Biochemist: What is the target, and where does the binder sit on it?

Structural biologist: It is the ribonuclease VapC from an Actinomycetota bacterium. The binder, a 113-residue nanobody, is modelled against a surface of helices and adjoining loops that mixes hydrophobic and polar side chains. All the structures and outcomes here are computed predictions, not laboratory measurements.

Biochemist: The target sequence is: MFMLDTNVLIALQKGDQEVARKLSTLNQESVGISSIVELEFRAGLIRETADSRSYQIGHAILDSVRVYPFDSSAATSGARLKLLSKNSNKMDTLIAAHAIAMGRVLVTNNTKDFENIPGLKLDNWAE

The starting nanobody is: QVQLQESGGGLVQAGGSLRLSCAASGNISRILWMGWYRQAPGKEREFVAAIFVVGSINYADSVKGRFTISRDNAKNTVYLQMNSLKPEDTAVYYCASNFETYWGQGTQVTVSS

Predicted complex (target, then binder):
Amino acid sequence: MFMLDTNVLIALQKGDQEVARKLSTLNQESVGISSIVELEFRAGLIRETADSRSYQIGHAILDSVRVYPFDSSAATSGARLKLLSKNSNKMDTLIAAHAIAMGRVLVTNNTKDFENIPGLKLDNWAE
Amino acid sequence: QVQLQESGGGLVQAGGSLRLSCAASGNISRILWMGWYRQAPGKEREFVAAIFVVGSINYADSVKGRFTISRDNAKNTVYLQMNSLKPEDTAVYYCASNFETYWGQGTQVTVSS
Repeated sequence: MFMLDTNVLIALQKGDQEVARKLSTLNQESVGISSIVELEFRAGLIRETADSRSYQIGHAILDSVRVYPFDSSAATSGARLKLLSKNSNKMDTLIAAHAIAMGRVLVTNNTKDFENIPGLKLDNWAE
Repeated sequence: QVQLQESGGGLVQAGGSLRLSCAASGNISRILWMGWYRQAPGKEREFVAAIFVVGSINYADSVKGRFTISRDNAKNTVYLQMNSLKPEDTAVYYCASNFETYWGQGTQVTVSS
């Protein structure tokens, strides 16, 4: 059971073969994103040229992937992480908190950004 | 909404060939990939092959070298060419798209020894 980081969605959008291979073997219930990741990805799409191939693929990704709202359970997890670090207001901390709250593995292309977060399970599909 | 319709299943002797088709209709701009999955009686569904809109192709190890997935964009149709068929390839074959968000109804493939 997986939660995808924003850079994984960007890799899929750009045709990364290893991310694509892994996703094609998974069903809808086993993969999702936090609404925080949705926010970041949509912000990127807003800056793209309308009707470009990249823009079309980006919206197809959002239409297909299950999005989980950042709810009270995620907020509780985030509050615990914030107590462990004074500077834990970054989007990465919210994404990690949500993955922990759901008991899912966070998939990211940059595991170093997350490796010291207690209770977080990580995977990297690009390598 | 996307609709997927499989065809091409049937009975074939071991060593034979079949070609499955999956036609997509409806809101096809939502399709990122189309794939084939199969389920034998009493077994879990397993991945067979997928083809991405950006050209990537993925095969299960059990079918590499025997099966070929291809796409006809003009017809919005994906094909699975199955060669050197074995009795263990006997299953209902399902076409699916995008994390199995869209499914066909399945087509039976039976390989007799």

Numbering runs sequentially along each chain, not by an antibody scheme. What does the starting interface look like?

Structural biologist: In CDR1, R30 forms a salt bridge with target D63, while L32 and W33 lie against target helices. CDR2 covers parts of the target from G15 to S24, and framework residues Y37 and F47 also meet target S24. In CDR3, F99 nestles among target L23, Q28, V31, S64 and V65. Each mutant is made from the best design so far, the working design, and compared with it.

Biochemist: What does A50T in CDR2 do?

Structural biologist: The predicted effect is neutral. Alanine only grazes target S24, and the larger threonine rests against it. However, binder W33 and F47 lose contact with that serine, and W33 also leaves target L23. The gain and losses may cancel, and the edit is not kept.

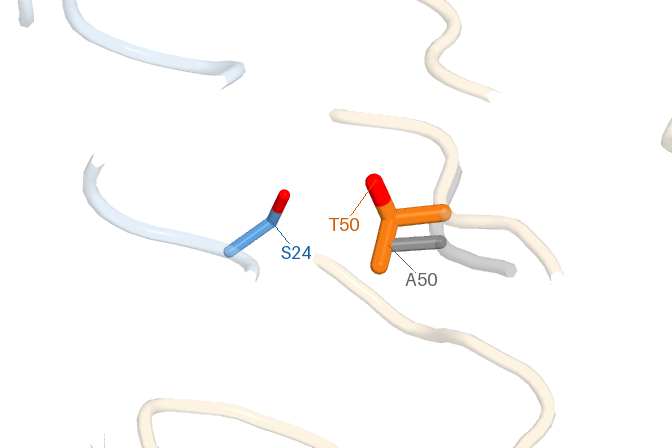
Binder edit A50T beside target S24, with the old side chain gray, the new one orange and the target blue. Dashes in these pictures mark polar contacts in a single prediction; the discussion ignores those that don't recur across predictions.

Biochemist: And V54T, in the same loop?

Structural biologist: This mutant outperforms the starting design in silico and becomes the working design. Valine touches target G15, whereas threonine, similar in shape but carrying a hydroxyl, touches both G15 and target I57. Nearby, binder V53 gains contact with target I57, binder S56 hydrogen-bonds to the backbone of target G15, and the backbone of the binder's own I57 bonds to target Q17. Binder E100 loses its packing against target N27, but a better-seated CDR2 seems to outweigh that.

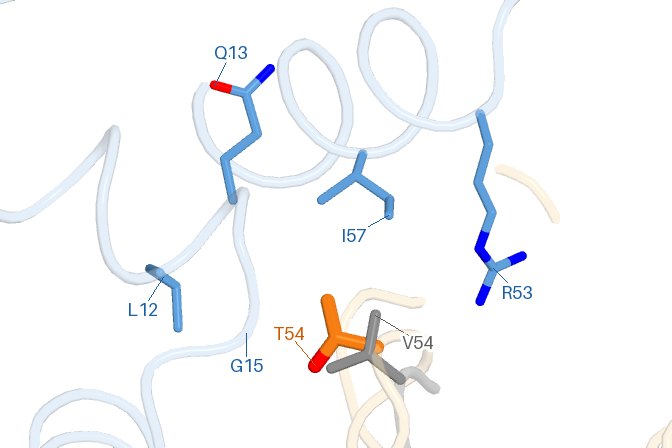
Binder edit V54T with target L12, Q13, G15, R53 and I57.

Biochemist: How does N58Y in CDR2 fare?

Structural biologist: It is predicted to weaken binding greatly. The asparagine lies against target R21 and hydrogen-bonds to both that residue's backbone and target S24. With tyrosine, the nanobody cannot be placed reliably, so there are no new contacts to read. The ring may be too bulky for a spot that suits a short amide.

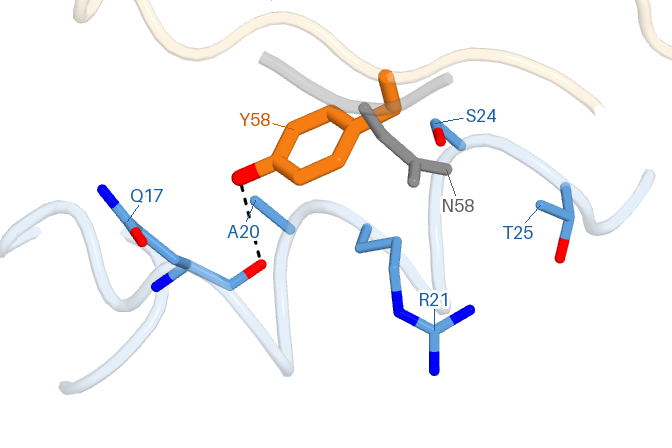
Binder edit N58Y with target Q17, A20, R21, S24 and T25.

Biochemist: What about N98K in CDR3?

Structural biologist: That mutant is expected to be a much weaker binder. In the working design the asparagine rests against target S64, while the lysine version has no dependable docking. Target D63 might look like a partner for a positive charge, but the long side chain perhaps cannot fit there.

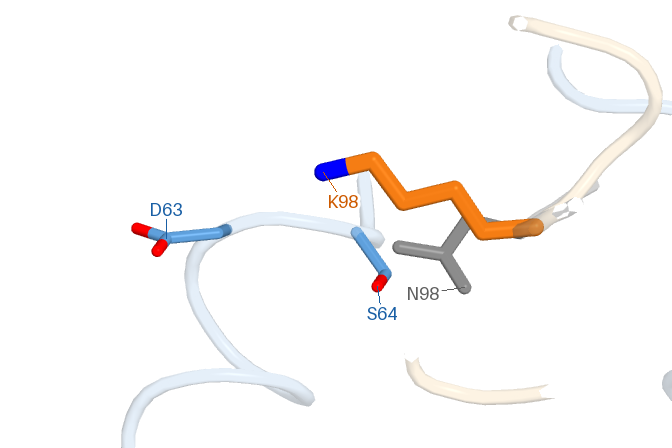
Binder edit N98K near target D63 and S64.

Biochemist: What does A50T do with T54 in place?

Structural biologist: Predicted binding is again essentially unchanged, so alanine stays. Threonine makes fuller contact with target S24, but binder Y37 loses its hydrogen bond to that serine's backbone and binder F47 loses its packing there. Binder N58 also gives up its bond to the backbone of target R21. In both backgrounds, extra bulk here appears merely to displace the neighbours.

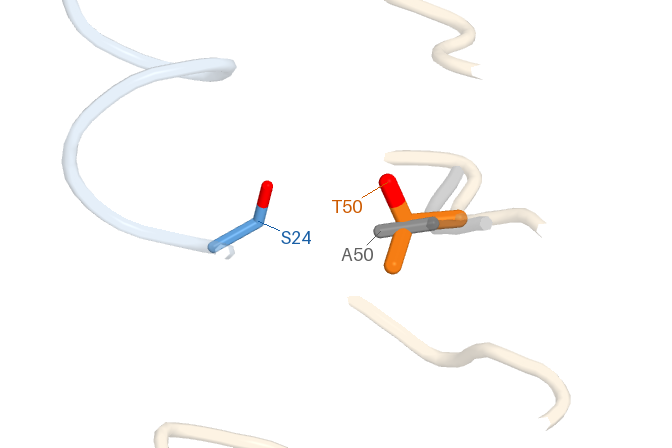
Binder edit A50T in the T54 background, beside target S24.

Biochemist: What happens with N58E?

Structural biologist: The predicted effect is strongly negative. Glutamate could in principle pair with target R21, but no trustworthy complex emerges. Asparagine can donate hydrogen bonds as it meets the R21 backbone and target S24. Glutamate is longer and its charged side chain only accepts them, which may explain the result.

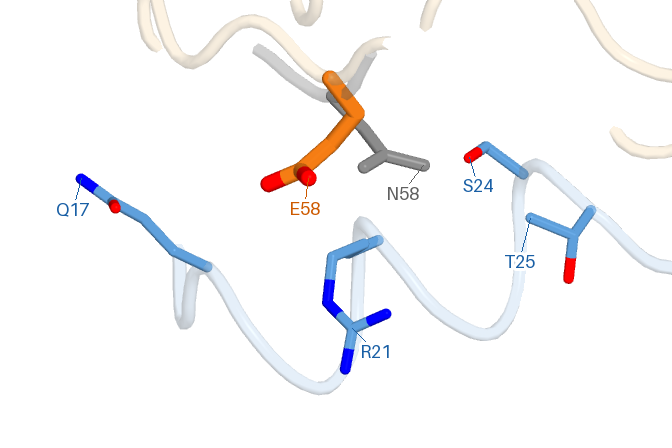
Binder edit N58E with target Q17, R21, S24 and T25.

Biochemist: And R30Y, over in CDR1?

Structural biologist: It underperforms the working design in silico. Despite its salt bridge in the starting model, the arginine now only brushes target A60 and D63. Tyrosine lies against D63, so the contacts alone do not explain the decline. An acidic neighbour may simply be a poor match for a large, mostly nonpolar ring.

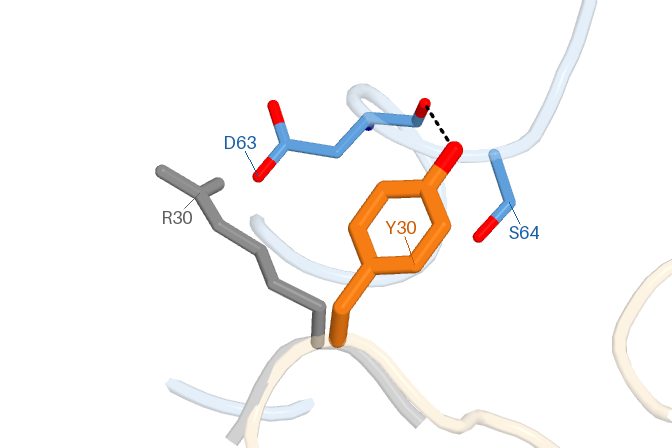
Binder edit R30Y near target D63 and S64.

Biochemist: What comes of F52G in CDR2?

Structural biologist: Binding is predicted to weaken sharply. The phenylalanine ring spans target L12, A20 and S24, covering a largely hydrophobic patch. Glycine has no side chain to cover it and also makes the backbone more flexible. Either could be why the mutant's position on the target is uncertain.

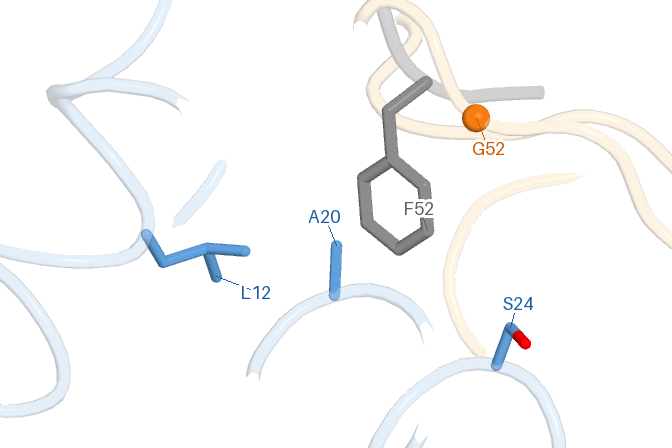
Binder edit F52G with target L12, A20 and S24.

Biochemist: How about S56K, further along that loop?

Structural biologist: This mutant underperforms by a wide margin in silico. Serine's small hydroxyl hydrogen-bonds to the backbone of target G15, and with lysine there is no convincing bound arrangement. Such a close approach to the target's backbone probably leaves little room for a long, charged residue.

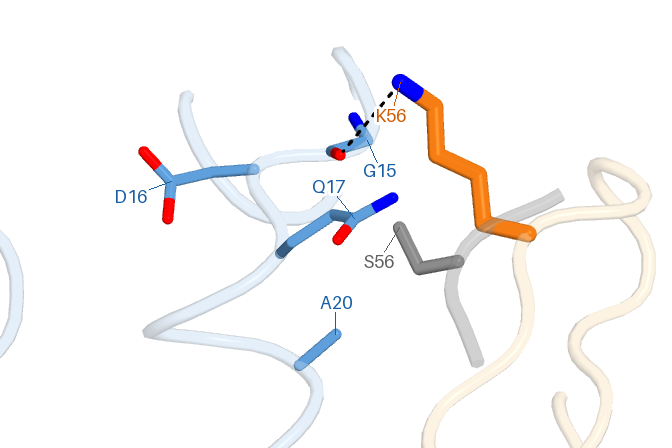
Binder edit S56K with target G15, D16, Q17 and A20.

Biochemist: What is the prediction for W33N in CDR1?

Structural biologist: A much weaker binder is expected. Tryptophan leans on target S24 in the working design, while the asparagine mutant cannot be positioned with confidence. A small polar amide plausibly fails to supply the nonpolar packing this position provides.

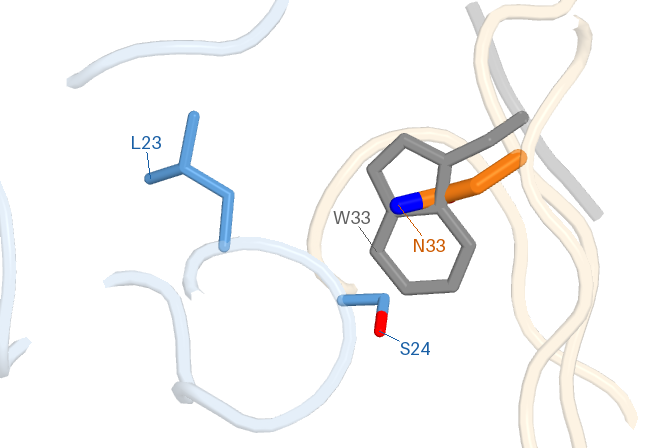
Binder edit W33N beside target L23 and S24.

Biochemist: And R30H?

Structural biologist: It performs on a par with the working design in silico, so arginine remains. Histidine sits against target D63 and hydrogen-bonds to it, where arginine makes only glancing contact. Meanwhile, binder N98 loses its contact with target S64, possibly offsetting the gain. That hydrogen bond may be why histidine is tolerated better than tyrosine.

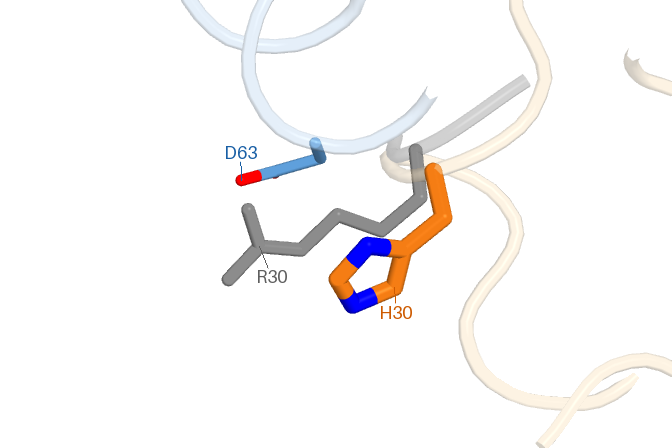
Binder edit R30H beside target D63.

Biochemist: What does N58H do?

Structural biologist: Its predicted effect is negative. Histidine lies against target Q17, A20 and R21, but lacks asparagine's hydrogen bonds to target S24 and the R21 backbone. The backbone of binder I57 also loses its bond to target Q17. Broader contact apparently does not repay the lost polar interactions.

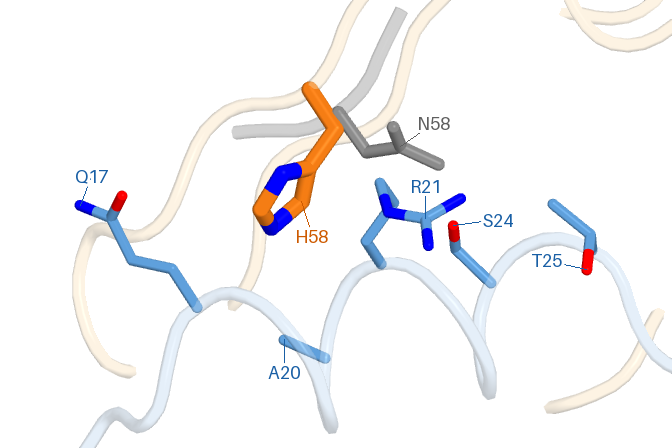
Binder edit N58H with target Q17, A20, R21, S24 and T25.

Biochemist: How does F52Q compare with the working design?

Structural biologist: It is expected to be a far weaker binder. Glutamine retains some of phenylalanine's reach, yet the model settles on no reliable complex. This suggests that filling space is not enough, and that target L12 and A20 favor a hydrophobic partner.

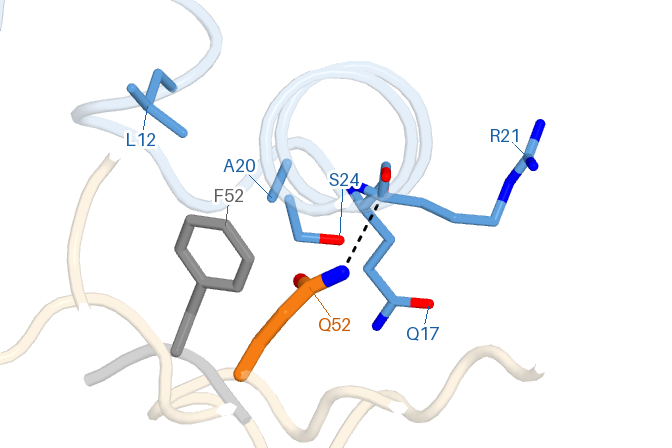
Binder edit F52Q with target L12, Q17, A20, R21 and S24.

Biochemist: And F52S?

Structural biologist: The predicted effect is large and negative, and the binding geometry is again unresolved. Serine is both small and polar, so it is unlikely to replace the ring across target L12, A20 and S24. Phenylalanine stays.

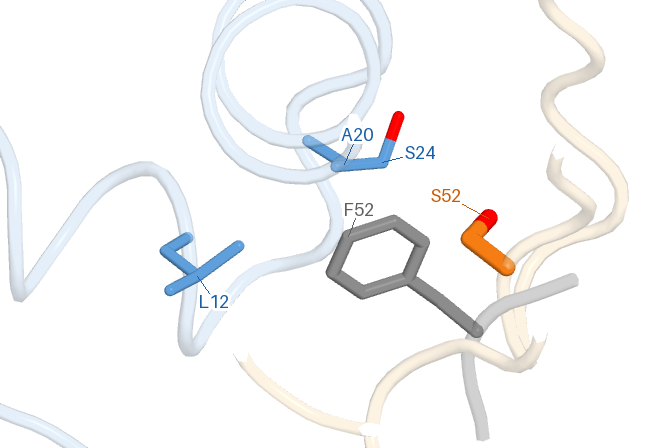
Binder edit F52S with target L12, A20 and S24.

Biochemist: What about E100Q in CDR3?

Structural biologist: It is predicted to strengthen binding, and it joins V54T in the working design. Glutamate hardly reaches target N27, whereas glutamine settles against it. The edit removes a charge while preserving size, and a neutral amide may be easier to bring against this uncharged polar loop. The gain comes even though binder N58 loses its hydrogen bond to the backbone of target R21.

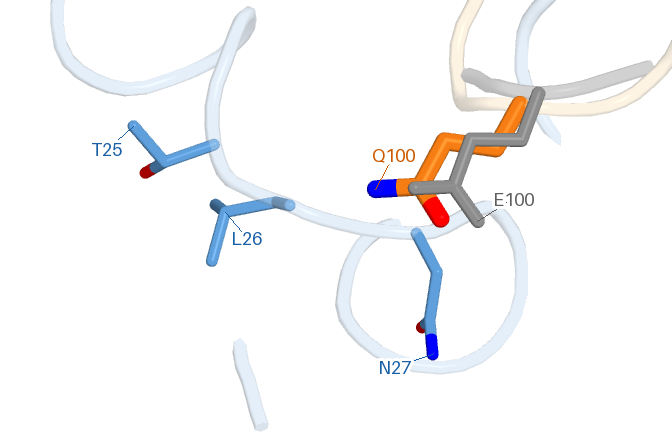
Binder edit E100Q with target T25, L26 and N27.

Biochemist: What comes of W33L?

Structural biologist: This mutant far outperforms the working design in silico, and the edit is carried forward. Leucine touches target S24 just as tryptophan does, and the new contacts appear elsewhere: binder L32 meets target A60 and S64, and binder F99 reaches target L26. A smaller hydrophobic residue may let the neighbouring loops sit closer. Asparagine's result at this position suggests that shrinking the side chain helps only if it stays nonpolar.

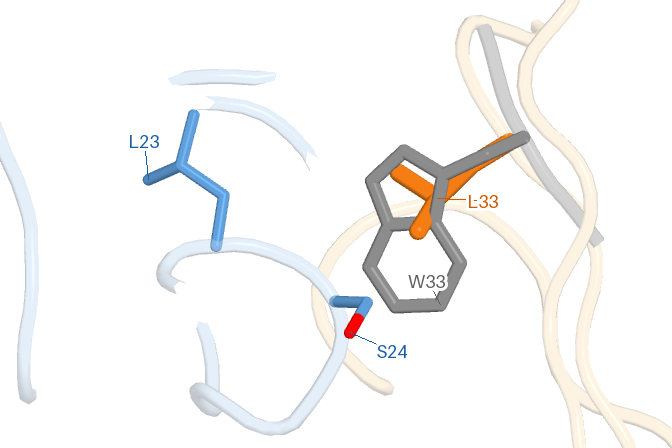
Binder edit W33L beside target L23 and S24.

Biochemist: How does N58Q fare?

Structural biologist: It is predicted to weaken binding substantially, so asparagine stays. Glutamine, one methylene longer, hydrogen-bonds to the side chain and backbone of target Q17 and touches target A20, R21 and S24. But the hydrogen bond to S24 disappears, binder L33 loses contact with that serine, and binder L32 leaves target A60. The extra reach probably shifts the nanobody at CDR1's expense.

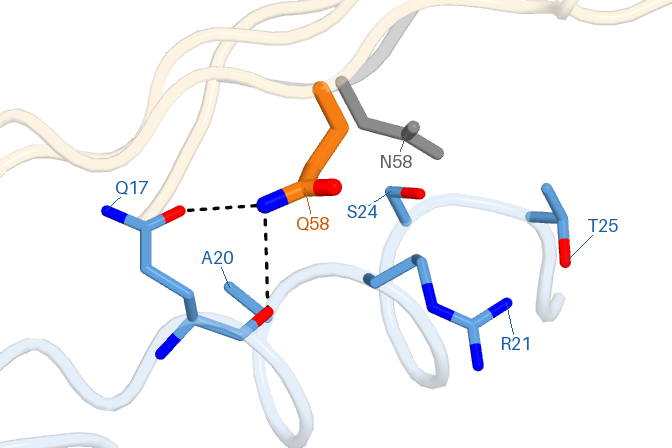
Binder edit N58Q with target Q17, A20, R21, S24 and T25.

Biochemist: Which design comes out best overall?

Structural biologist: The one carrying W33L, V54T and E100Q. It is expected to be a much stronger binder than the starting nanobody, and its interface is modelled with confidence. Its sequence is: QVQLQESGGGLVQAGGSLRLSCAASGNISRILLMGWYRQAPGKEREFVAAIFVTGSINYADSVKGRFTISRDNAKNTVYLQMNSLKPEDTAVYYCASNFQTYWGQGTQVTVSS

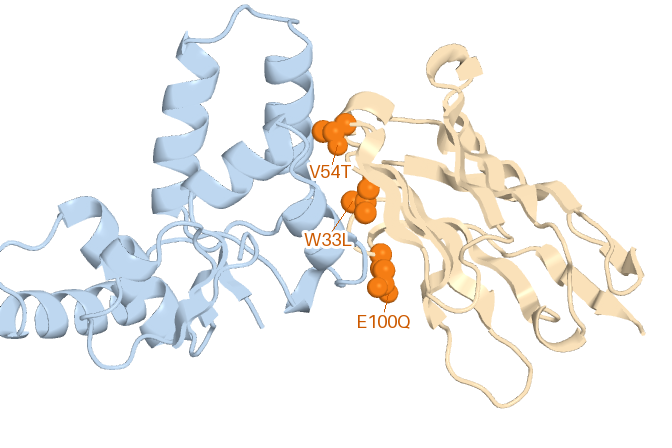
The whole final complex, with the target pale blue, the binder pale orange and the side chains changed by W33L, V54T and E100Q as orange spheres.

Biochemist: So what does this target want from a binder?

Structural biologist: The predictions favor a close fit around target S24, where binder L33, Y37, F47, F52 and N58 converge. Binder position 33 does best with a medium-sized hydrophobic residue, position 52 with its aromatic ring over target L12 and A20, and position 58 with a short amide that hydrogen-bonds to S24. Near target G15, they favor the small hydroxyl-bearing binder residues T54 and S56, and beside target N27, neutral glutamine over glutamate at binder position 100. Binder L32 and F99 supply further hydrophobic contact, although no edit tests them, or Y37 and F47, directly.

On the binder, the predictions argue against glycine or polar residues at 52, a small polar residue at 33, lysine at 56 or 98, tyrosine at 30, and every larger replacement tried at 58. Threonine at 50 and histidine at 30 bring no net gain. They favor side chains that let the surrounding loops settle onto the target over those that add contacts of their own while displacing their neighbours.